Engineer: A tryptophan sits in a loop just past a run of arginines on our target, (S)-2-hydroxy-acid oxidase from Sphingopyxis macrogoltabida. A 63-residue minibinder is modelled against that patch.

The target sequence is: MKGRPPSWNPFAGLYPHTWTEVIEFGSKGRLGMPAAVRRRLTWFESATAQGLLATLEPNGRAKLDAWEDHGNEVVQLVRKAIDAASSGKSDMALAALDRYLHISVEDNGRLVAPSNMVSHLDPTGTGKARVVVRDDELWLWSEIKWEAERKDRLALLHRQ

The starting binder is: SDWFRADYADFTPEERAEALQQKRSLLALQQRRLAAVGDPDSPRAQEIRRRIAYIRAVIAFLQ

In silico complex, binder last:
């Protein structure tokens, strides 16, 4: 090899299971997962059959899991929350429905994000989200929140 | 067919070697996770074994 390849990164061996990039919402909440993202997940290809579980988390984040692996557990958790609210406290049931979503995956690998997930990830309407793969886990972030967290991490390093 | 075959079809030898190293590292991670699961018949252990099987298929293709 005449020289180092353009993508050469001497730190890559320290973080071998991490990938991040910005992605754009298509029409009606569609999100295309780039090949670089799909290649880094051992489970994404099989997830097209049953879809994904999205768990909405604070700070504009959403964790994505294969429905096959996690969906039944979440259905039972939501059922318990609804049953516990049977005494007239429907707020717990609504909170569970707001947090846990089933996401369909189209044949082309695009996710179909419901409107409340889009609002959670892109509250200001930039049309963008941040995808993060780490250790075989898939996360989506609000790009604004991702950048705020990055700035905070950099500020921490400057204080050391 | 397995879509990873199409995704890797145009990789250079250097890109294949990097991908192979990454998959072997990911295999080691999942093997450690499996060893940490207390019940080998649990849903969690079954999930990890499916991931390991997928990684091994990708490694076999990249070799």
């Amino acid at each position: 090899m005449k020289g180092r390849p353009p993508s050469w990164n001497p730190f890559a061996g320290l973080y071998p299971h991490t990938w991040t990039e910005v992605i754009e919402f298509g029409s009606k909440g569609r999100l295309g997962m780039p090949a670089a993202v799909r290649r880094r997940l051992t489970w994404f290809e099989s997830a097209t059959a049953q879809g994904l579980l999205a768990t909405l988390e604070p700070n504009g984040r959403a964790k994505l899991d294969a429905w096959e692996d996690h969906g039944n557990e979440v259905v039972q958790l939501v059922r318990k929350a609804i049953d516990a609210a049977s005494s007239g406290k429907s707020d717990m049931a609504l909170a569970a429905l707001d947090r846990y979503l089933h996401i369909s995956v189209e044949d082309n690998g695009r996710l179909v994000a419901p409107s409340n997930m889009v609002s959670h990830l892109d509250p200001t309407g930039t049309g963008k989200a941040r995808v993060v793969v780490r250790d075989d886990e898939l996360w989506l972030w609000s790009e604004i929140k991702w950048e705020a967290e990055r700035k905070d991490r950099l500020a921490l390093l400057h204080r050391q | 067919s397995d879509w990873f075959r199409a995704d890797y079809a145009d990789f250079t030898p250097e890109e294949r070697a990097e991908a192979l190293q990454q998959k072997r590292s990911l295999l080691a991670l999942q093997q450690r996770r499996l060893a940490a699961v207390g019940d080998p018949d649990s849903p969690r252990a079954q999930e990890i074994r499916r991931r390991i099987a997928y990684i091994r298929a990708v490694i076999a293709f990249l070799q």

How should I read the outcomes?

Analyst: Every structure is computed, and every verdict on binding is a prediction from the modelled interface, not a measurement. Each candidate is built on the current lead and compared with it. Replacements are always in the binder.

Engineer: Take D2K/Q30H. D2 grazes target E45, and Q30, in helix 2, hydrogen-bonds to target D136.

Analyst: The model rates this more likely to bind, so it becomes the current lead. K2 still only grazes E45, while H30 keeps the hydrogen bond and also rests against D136. The ring's added contact may help, as may a positive charge near E45.

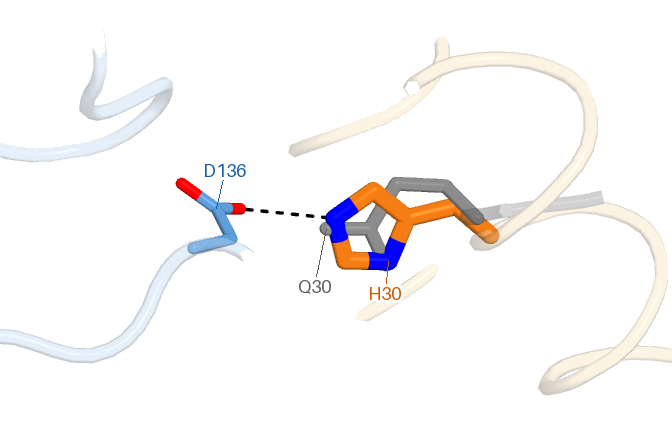
Q30H beside target D136, with the old side chain gray, the new one orange and the target blue. Each close-up shows one of several predicted models, with close polar atoms joined by dashes; the discussion ignores those that don't recur across predictions.

Engineer: What about L26F/L29R/E47D? Both helix 2 leucines lie against target H17, L29 also meets target D135, and E47 sits close to the like-charged target D69.

Analyst: Binding is far less likely, by the model, and no reliable pose emerges. Larger side chains may crowd the area around H17, though E47D could contribute.

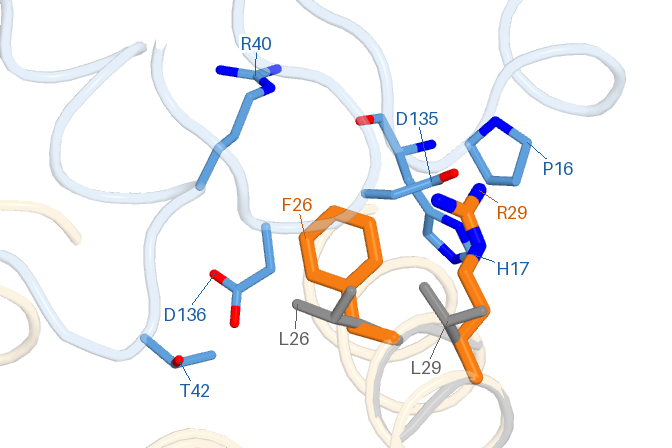
L26F/L29R overlaid on the earlier pose, near target H17, T42 and D135.

Engineer: And A6R/Q22E/K23Q? A6 has no steady contact. In helix 2, Q22 brushes target P16, H17 and R40, and K23 hydrogen-bonds to the backbone of target R39.

Analyst: This candidate is predicted more likely to bind and takes over as the current lead. E22 forms a salt bridge with R40, Q23 keeps the backbone bond, and R6 finds no steady partner. Adding an acid and removing a lysine plausibly suits this arginine-rich stretch.

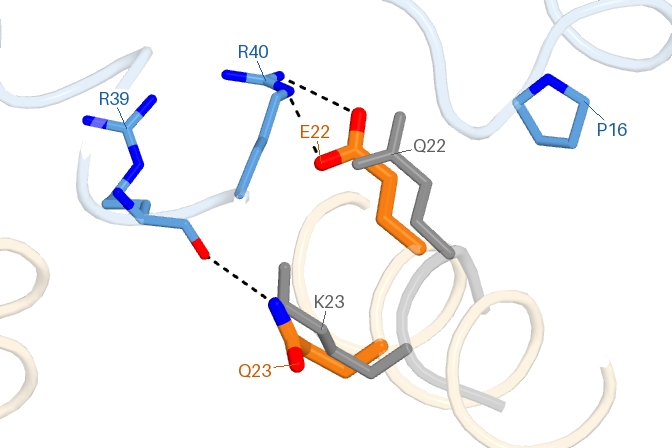
Q22E/K23Q with target P16, R39 and R40.

Engineer: Q21R/A60E changes positions in helices 2 and 3 that lack steady target contact. What happens?

Analyst: It is about as likely to bind, by the model, so the current lead stays. Neither new side chain engages the target, which fits the unchanged outlook.

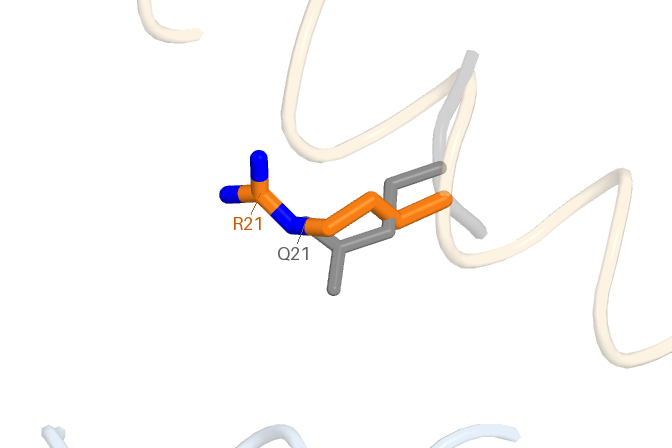
Q21R, with no target residue close enough to draw.

Engineer: In K2R/R6Y/L26V, K2 has a backbone hydrogen bond to target E45, R6 has no partner, and L26 meets target H17 through packing and a backbone hydrogen bond.

Analyst: The model finds it less likely to bind. R2 keeps its bond and Y6 stays free, but V26 leaves H17 and only skims target T42. Binder S25 loses its backbone bond to H17, and binder L29 its packing there. Valine, shorter and branched near the backbone, probably supports this cluster poorly.

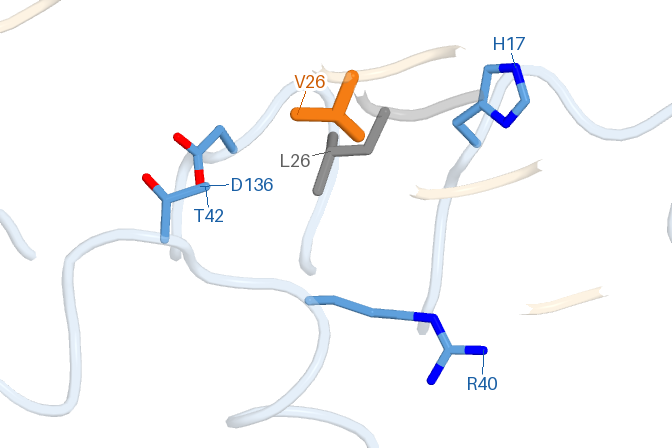
L26V among target H17, R40, T42 and D136.

Engineer: How about R33E/R51Q/I55L? R33 hydrogen-bonds to the backbone of target D135. In helix 3, R51 lies against target T42 and W43 and holds target D136 by a salt bridge and a bond to its backbone. I55 touches T42.

Analyst: Predicted binding becomes far less likely, with no dependable pose. Removing two positive charges and adding an acid beside the target's aspartates is a plausible cause.

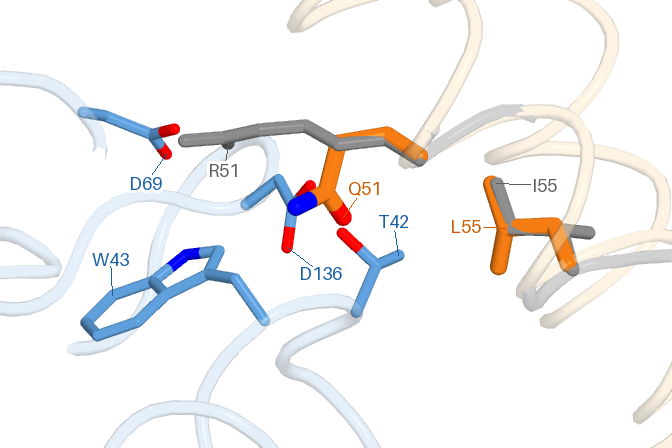
R51Q/I55L overlaid on the earlier pose, with target T42, W43 and D136.

Engineer: Consider S1Y/W3S/S25F. S1 and W3 make backbone hydrogen bonds to target E45, and W3, in helix 1, nestles among target R38, F44, E45, T48 and G109. S25 touches and hydrogen-bonds to target H17.

Analyst: It is much less likely to bind, by the model, which cannot place it with confidence. Serine cannot cover tryptophan's broad footprint, and phenylalanine lacks serine's hydroxyl, so either loss could matter.

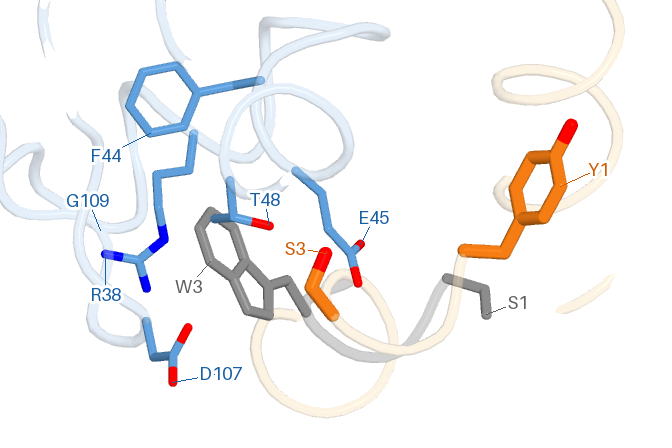
W3S/S1Y overlaid on the earlier pose, near target R38, F44 and E45.

Engineer: What of T12R/R51N/Y54D? Loop residue T12 brushes target M1, R51 bridges to target D136, and both R51 and Y54 lean on target T42.

Analyst: The computed likelihood of binding falls sharply, and the pose is uncertain. Asparagine lacks arginine's reach and charge, while D54 trades a ring for an acid near an already acidic surface. Both may hurt.

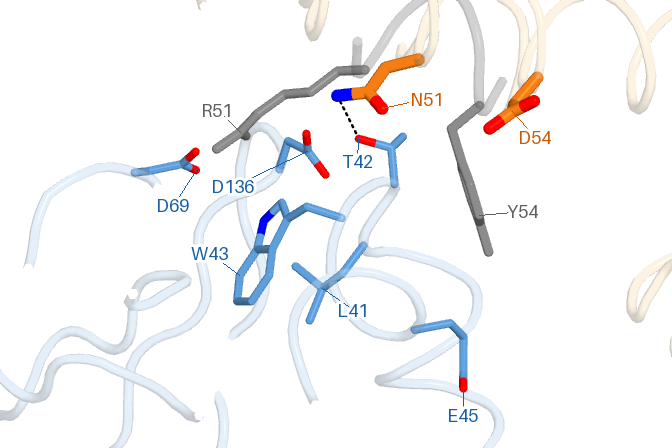
R51N/Y54D with target T42, W43, E45 and D136.

Engineer: And W3H/F11Y/S25K? W3 occupies its niche by target F44, loop residue F11 rests on target R39, and S25 bonds to target H17.

Analyst: This is far less likely to bind, by the model, and has no trustworthy placement. Histidine may underfill the niche, or lysine may be too long beside H17.

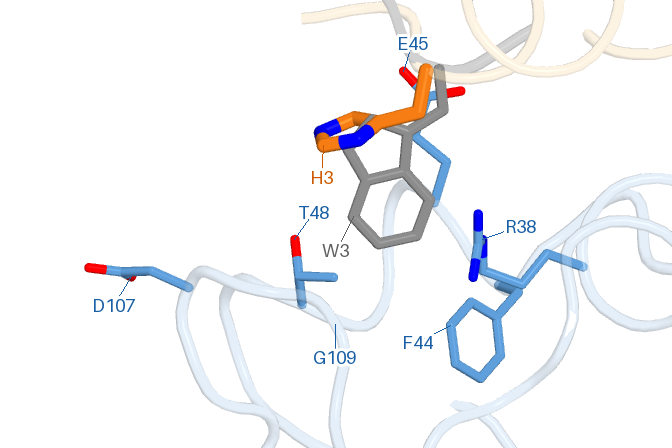
W3H near target R38, F44, E45 and T48.

Engineer: D7N/R50L alters two salt bridges: D7 in helix 1 pairs with target R38, and R50 in helix 3 with target D69. D7 also touches target A35 and R39.

Analyst: The model makes binding much less likely and settles on no firm pose. Both new side chains are neutral, suggesting that at least one of those charge pairs matters.

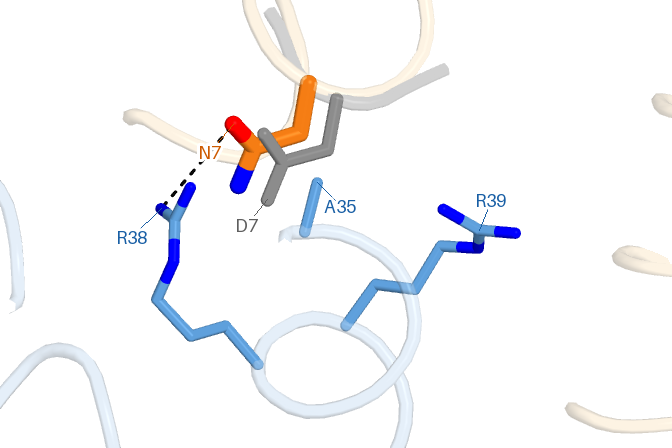
D7N beside target A35, R38 and R39.

Engineer: What about W3Y/T12N/R33E/A36K? W3 sits in its niche, T12 grazes target M1, R33 bonds to the backbone of target D135, and A36 has no steady contact.

Analyst: Binding is predicted to be far less likely, and the placement is unresolved. Tyrosine may not substitute for the larger indole, but E33 could also be repelled by D135.

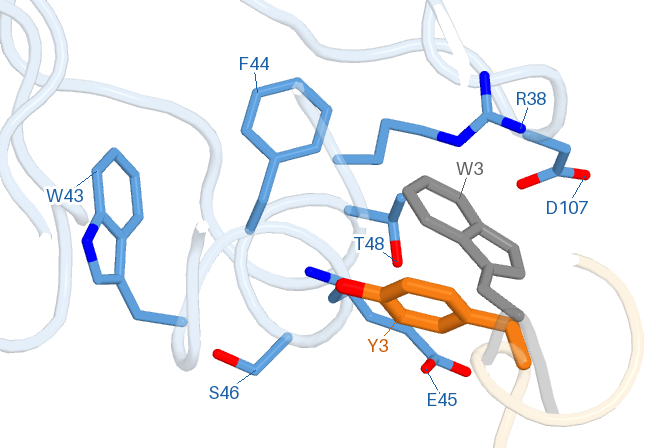
W3Y overlaid on the earlier pose, among target R38, F44 and E45.

Engineer: Then S1M/F4Y/E15Q/A60E. S1 has a backbone hydrogen bond to target E45, F4 skims that residue, and E15 and A60 have no steady partners.

Analyst: By the model, this is more likely to bind, and it becomes the current lead. Binder M1 only grazes E45, and the other three make no steady contact. The contacts do not explain the gain.

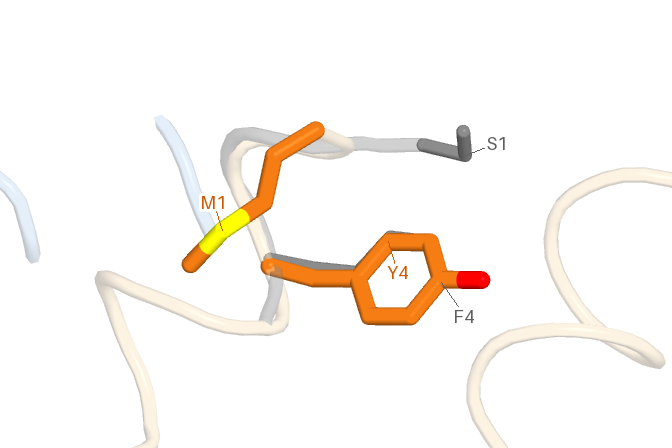
S1M/F4Y with the old binder overlaid on the new pose and no target residue close enough to draw.

Engineer: M1S/R6A/E22Q/Q23K restores four starting residues. Binder M1 grazes target E45, R6 now lies near the like-charged target R38, E22 pairs with target R40, and Q23 bonds to the backbone of target R39.

Analyst: That leaves it far less likely to bind, by the model. S1 hydrogen-bonds to E45, A6 is free and K23 keeps the backbone bond, but Q22 loses the salt bridge. This supports a role for E22's charge without isolating it.

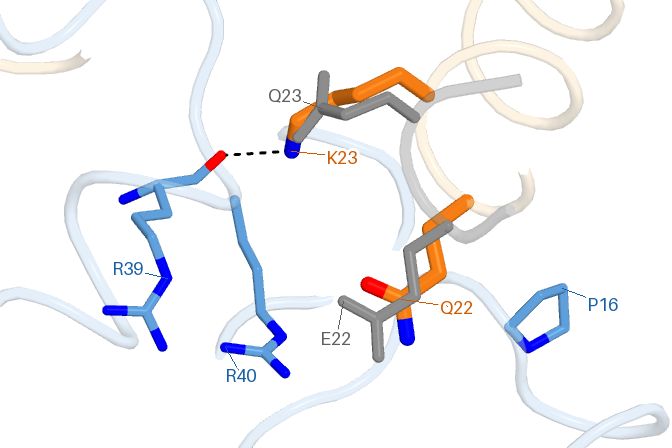
E22Q/Q23K with target P16, R39 and R40.

Engineer: How does E14D/E22D/L26I/H30N fare? Along helix 2, E14 hydrogen-bonds to target S7, E22 pairs with target R40, L26 holds target H17, and H30 touches and bonds to target D136.

Analyst: The model judges it much less likely to bind. I26 touches H17 and R40 without the backbone bond, and N30 keeps only its hydrogen bond. Both new aspartates lose their partners, probably for lack of reach. New links from binder R33 to target E137 and binder Y54 to target E45 do not compensate.

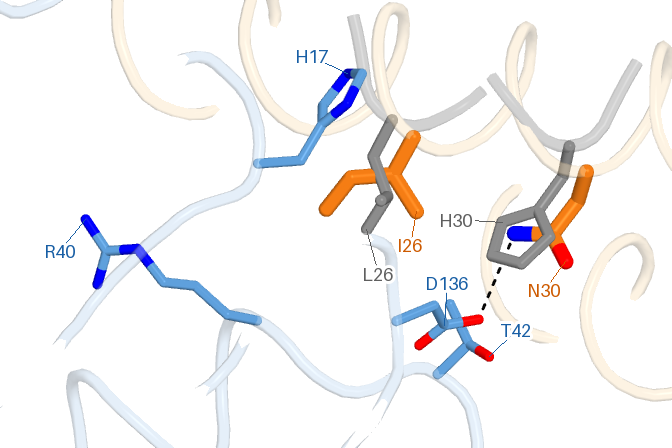
L26I/H30N among target H17, R40 and D136.

Engineer: And R6P/A9E/E18Q/R51H? R6 is near target R38, A9 is free, E18 brushes target S7, and R51 spans target T42, W43 and D136.

Analyst: Its predicted chance of binding drops steeply, with no reliable pose. Proline may disrupt helix 1, and histidine, short and mostly neutral, is probably a poor stand-in for arginine.

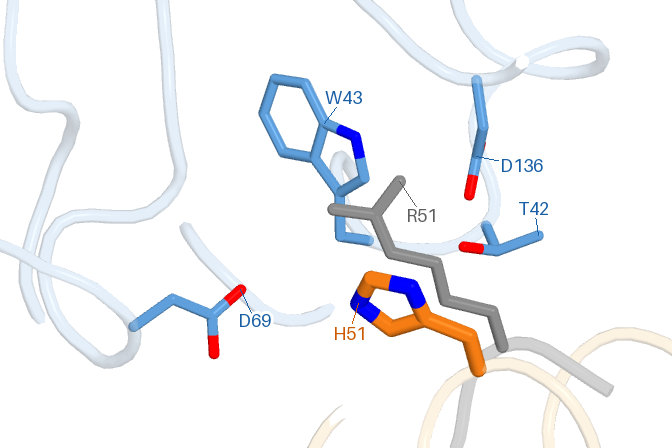
R51H with target T42, W43, D69 and D136.

Engineer: Take R6V/D7S/E22F. R6 lies near target R38, D7 forms a salt bridge with that arginine and touches target A35 and R39, and E22 pairs with target R40.

Analyst: By the model, binding is much less likely, and the binder's position is uncertain. Neither serine nor phenylalanine can form a salt bridge, and losing both acids probably outweighs any relief from removing R6's like charge.

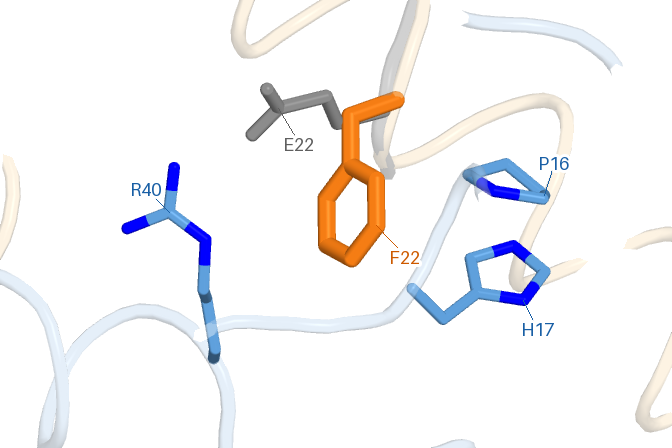
E22F overlaid on the earlier pose, near target P16, H17 and R40.

Engineer: What about K2N/Q23K/R51H? K2 skims target E45, Q23 bonds to the backbone of target R39, and R51 has its salt bridge to target D136.

Analyst: It is far less likely to bind, by the model. N2 and K23 keep their predecessors' contacts. H51 touches target T42 and W43 and hydrogen-bonds to target T42, D69 and D136, but the salt bridge is gone. Binder R50 gains a bridge to target E68 and binder Y54 a bond to E45, while binder S25 and L29 each lose a contact with target H17. Hydrogen bonds may not replace R51's charge, though the other changes could share the blame.

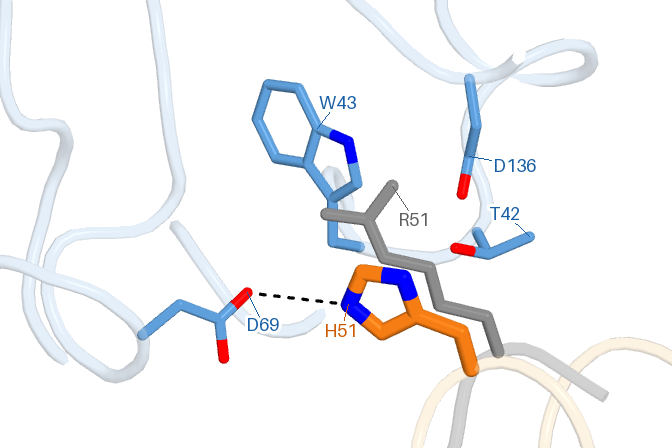
R51H beside target T42, W43, D69 and D136.

Engineer: Consider E14W/L29F/R33A/E47S. E14 bonds to target S7, L29 touches target H17 and D135, R33 bonds to the D135 backbone, and E47 lies against target D69.

Analyst: Binding is less likely, according to the model. W14 rests on target G3 and P5, S47 hydrogen-bonds to D69, and binder R50 gains a bridge to target E68. However, F29 touches only D135, A33 has no partner, and binder S25 loses its packing and backbone bond to H17. Those losses seem to outweigh the gains.

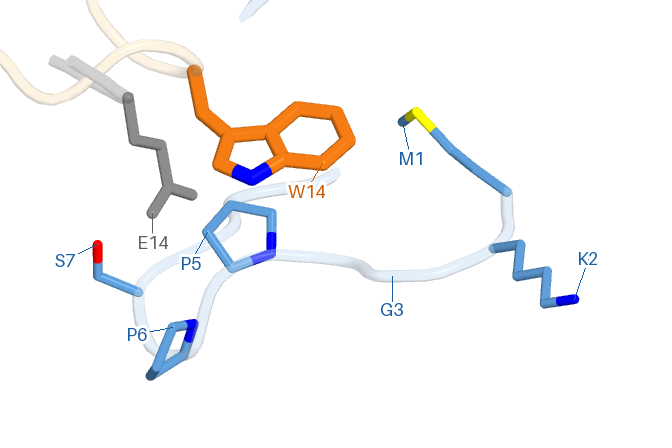
E14W near target G3, P5 and S7.

Engineer: And F11V/E14M/Q23M/R51G? F11 and Q23 contact target R39, E14 bonds to target S7, and R51 spans target T42, W43 and D136.

Analyst: The model rates it far less likely to bind and cannot place it securely. Glycine removes the whole side chain at 51 and may loosen helix 3, while the methionines give up polar groups.

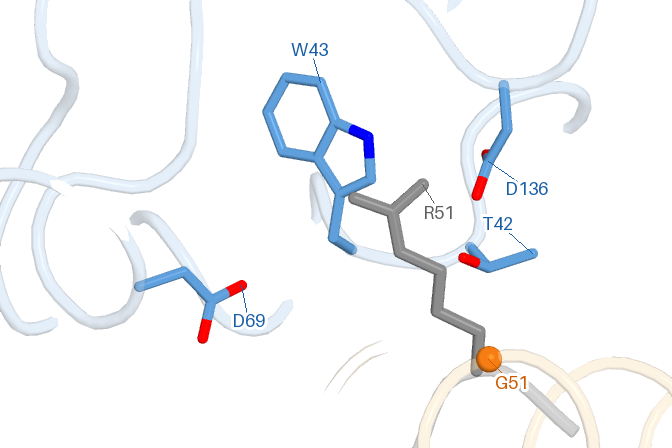
R51G with target T42, W43, D69 and D136.

Engineer: Which design comes out best overall?

Analyst: The current lead, which combines D2K/Q30H, A6R/Q22E/K23Q and S1M/F4Y/E15Q/A60E. By the model, it is far more likely to bind than the start, and its interface is confidently predicted.

Its sequence is: MKWYRRDYADFTPEQRAEALQEQRSLLALHQRRLAAVGDPDSPRAQEIRRRIAYIRAVIEFLQ

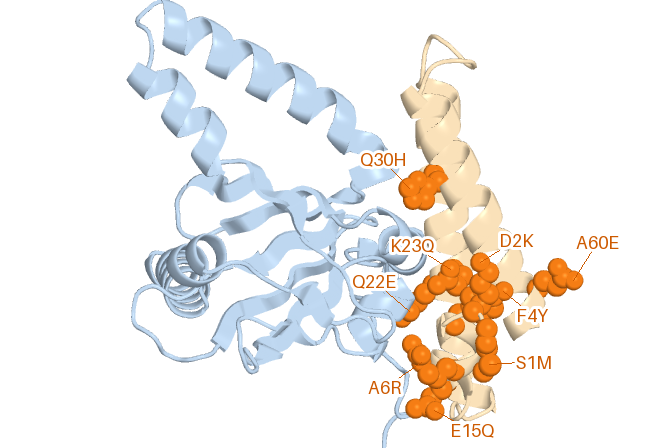
The whole final complex, with the target pale blue, the binder pale orange and side chains that differ from the start as orange spheres.

Engineer: So what does this target want from a binder?

Analyst: The predictions favor matching charge patch by patch. Binder D7 and a full-length glutamate at 22 face target R38 and R40, while binder R50 and R51 face target D69 and D136, supported by binder H30 and R33. For shape, they favor tryptophan at 3 beside target F44, binder Y8 and F11 against target R39, and binder Y54 and I55 on target T42. Around target H17, they favor a small serine at 25 with leucines at 26 and 29.

They disfavor shrinking W3, replacing R51, neutralizing or shortening the salt-bridging side chains, and disturbing the H17 cluster, even when new contacts appear elsewhere. Because the replacements come in groups, each single-position preference remains an inference.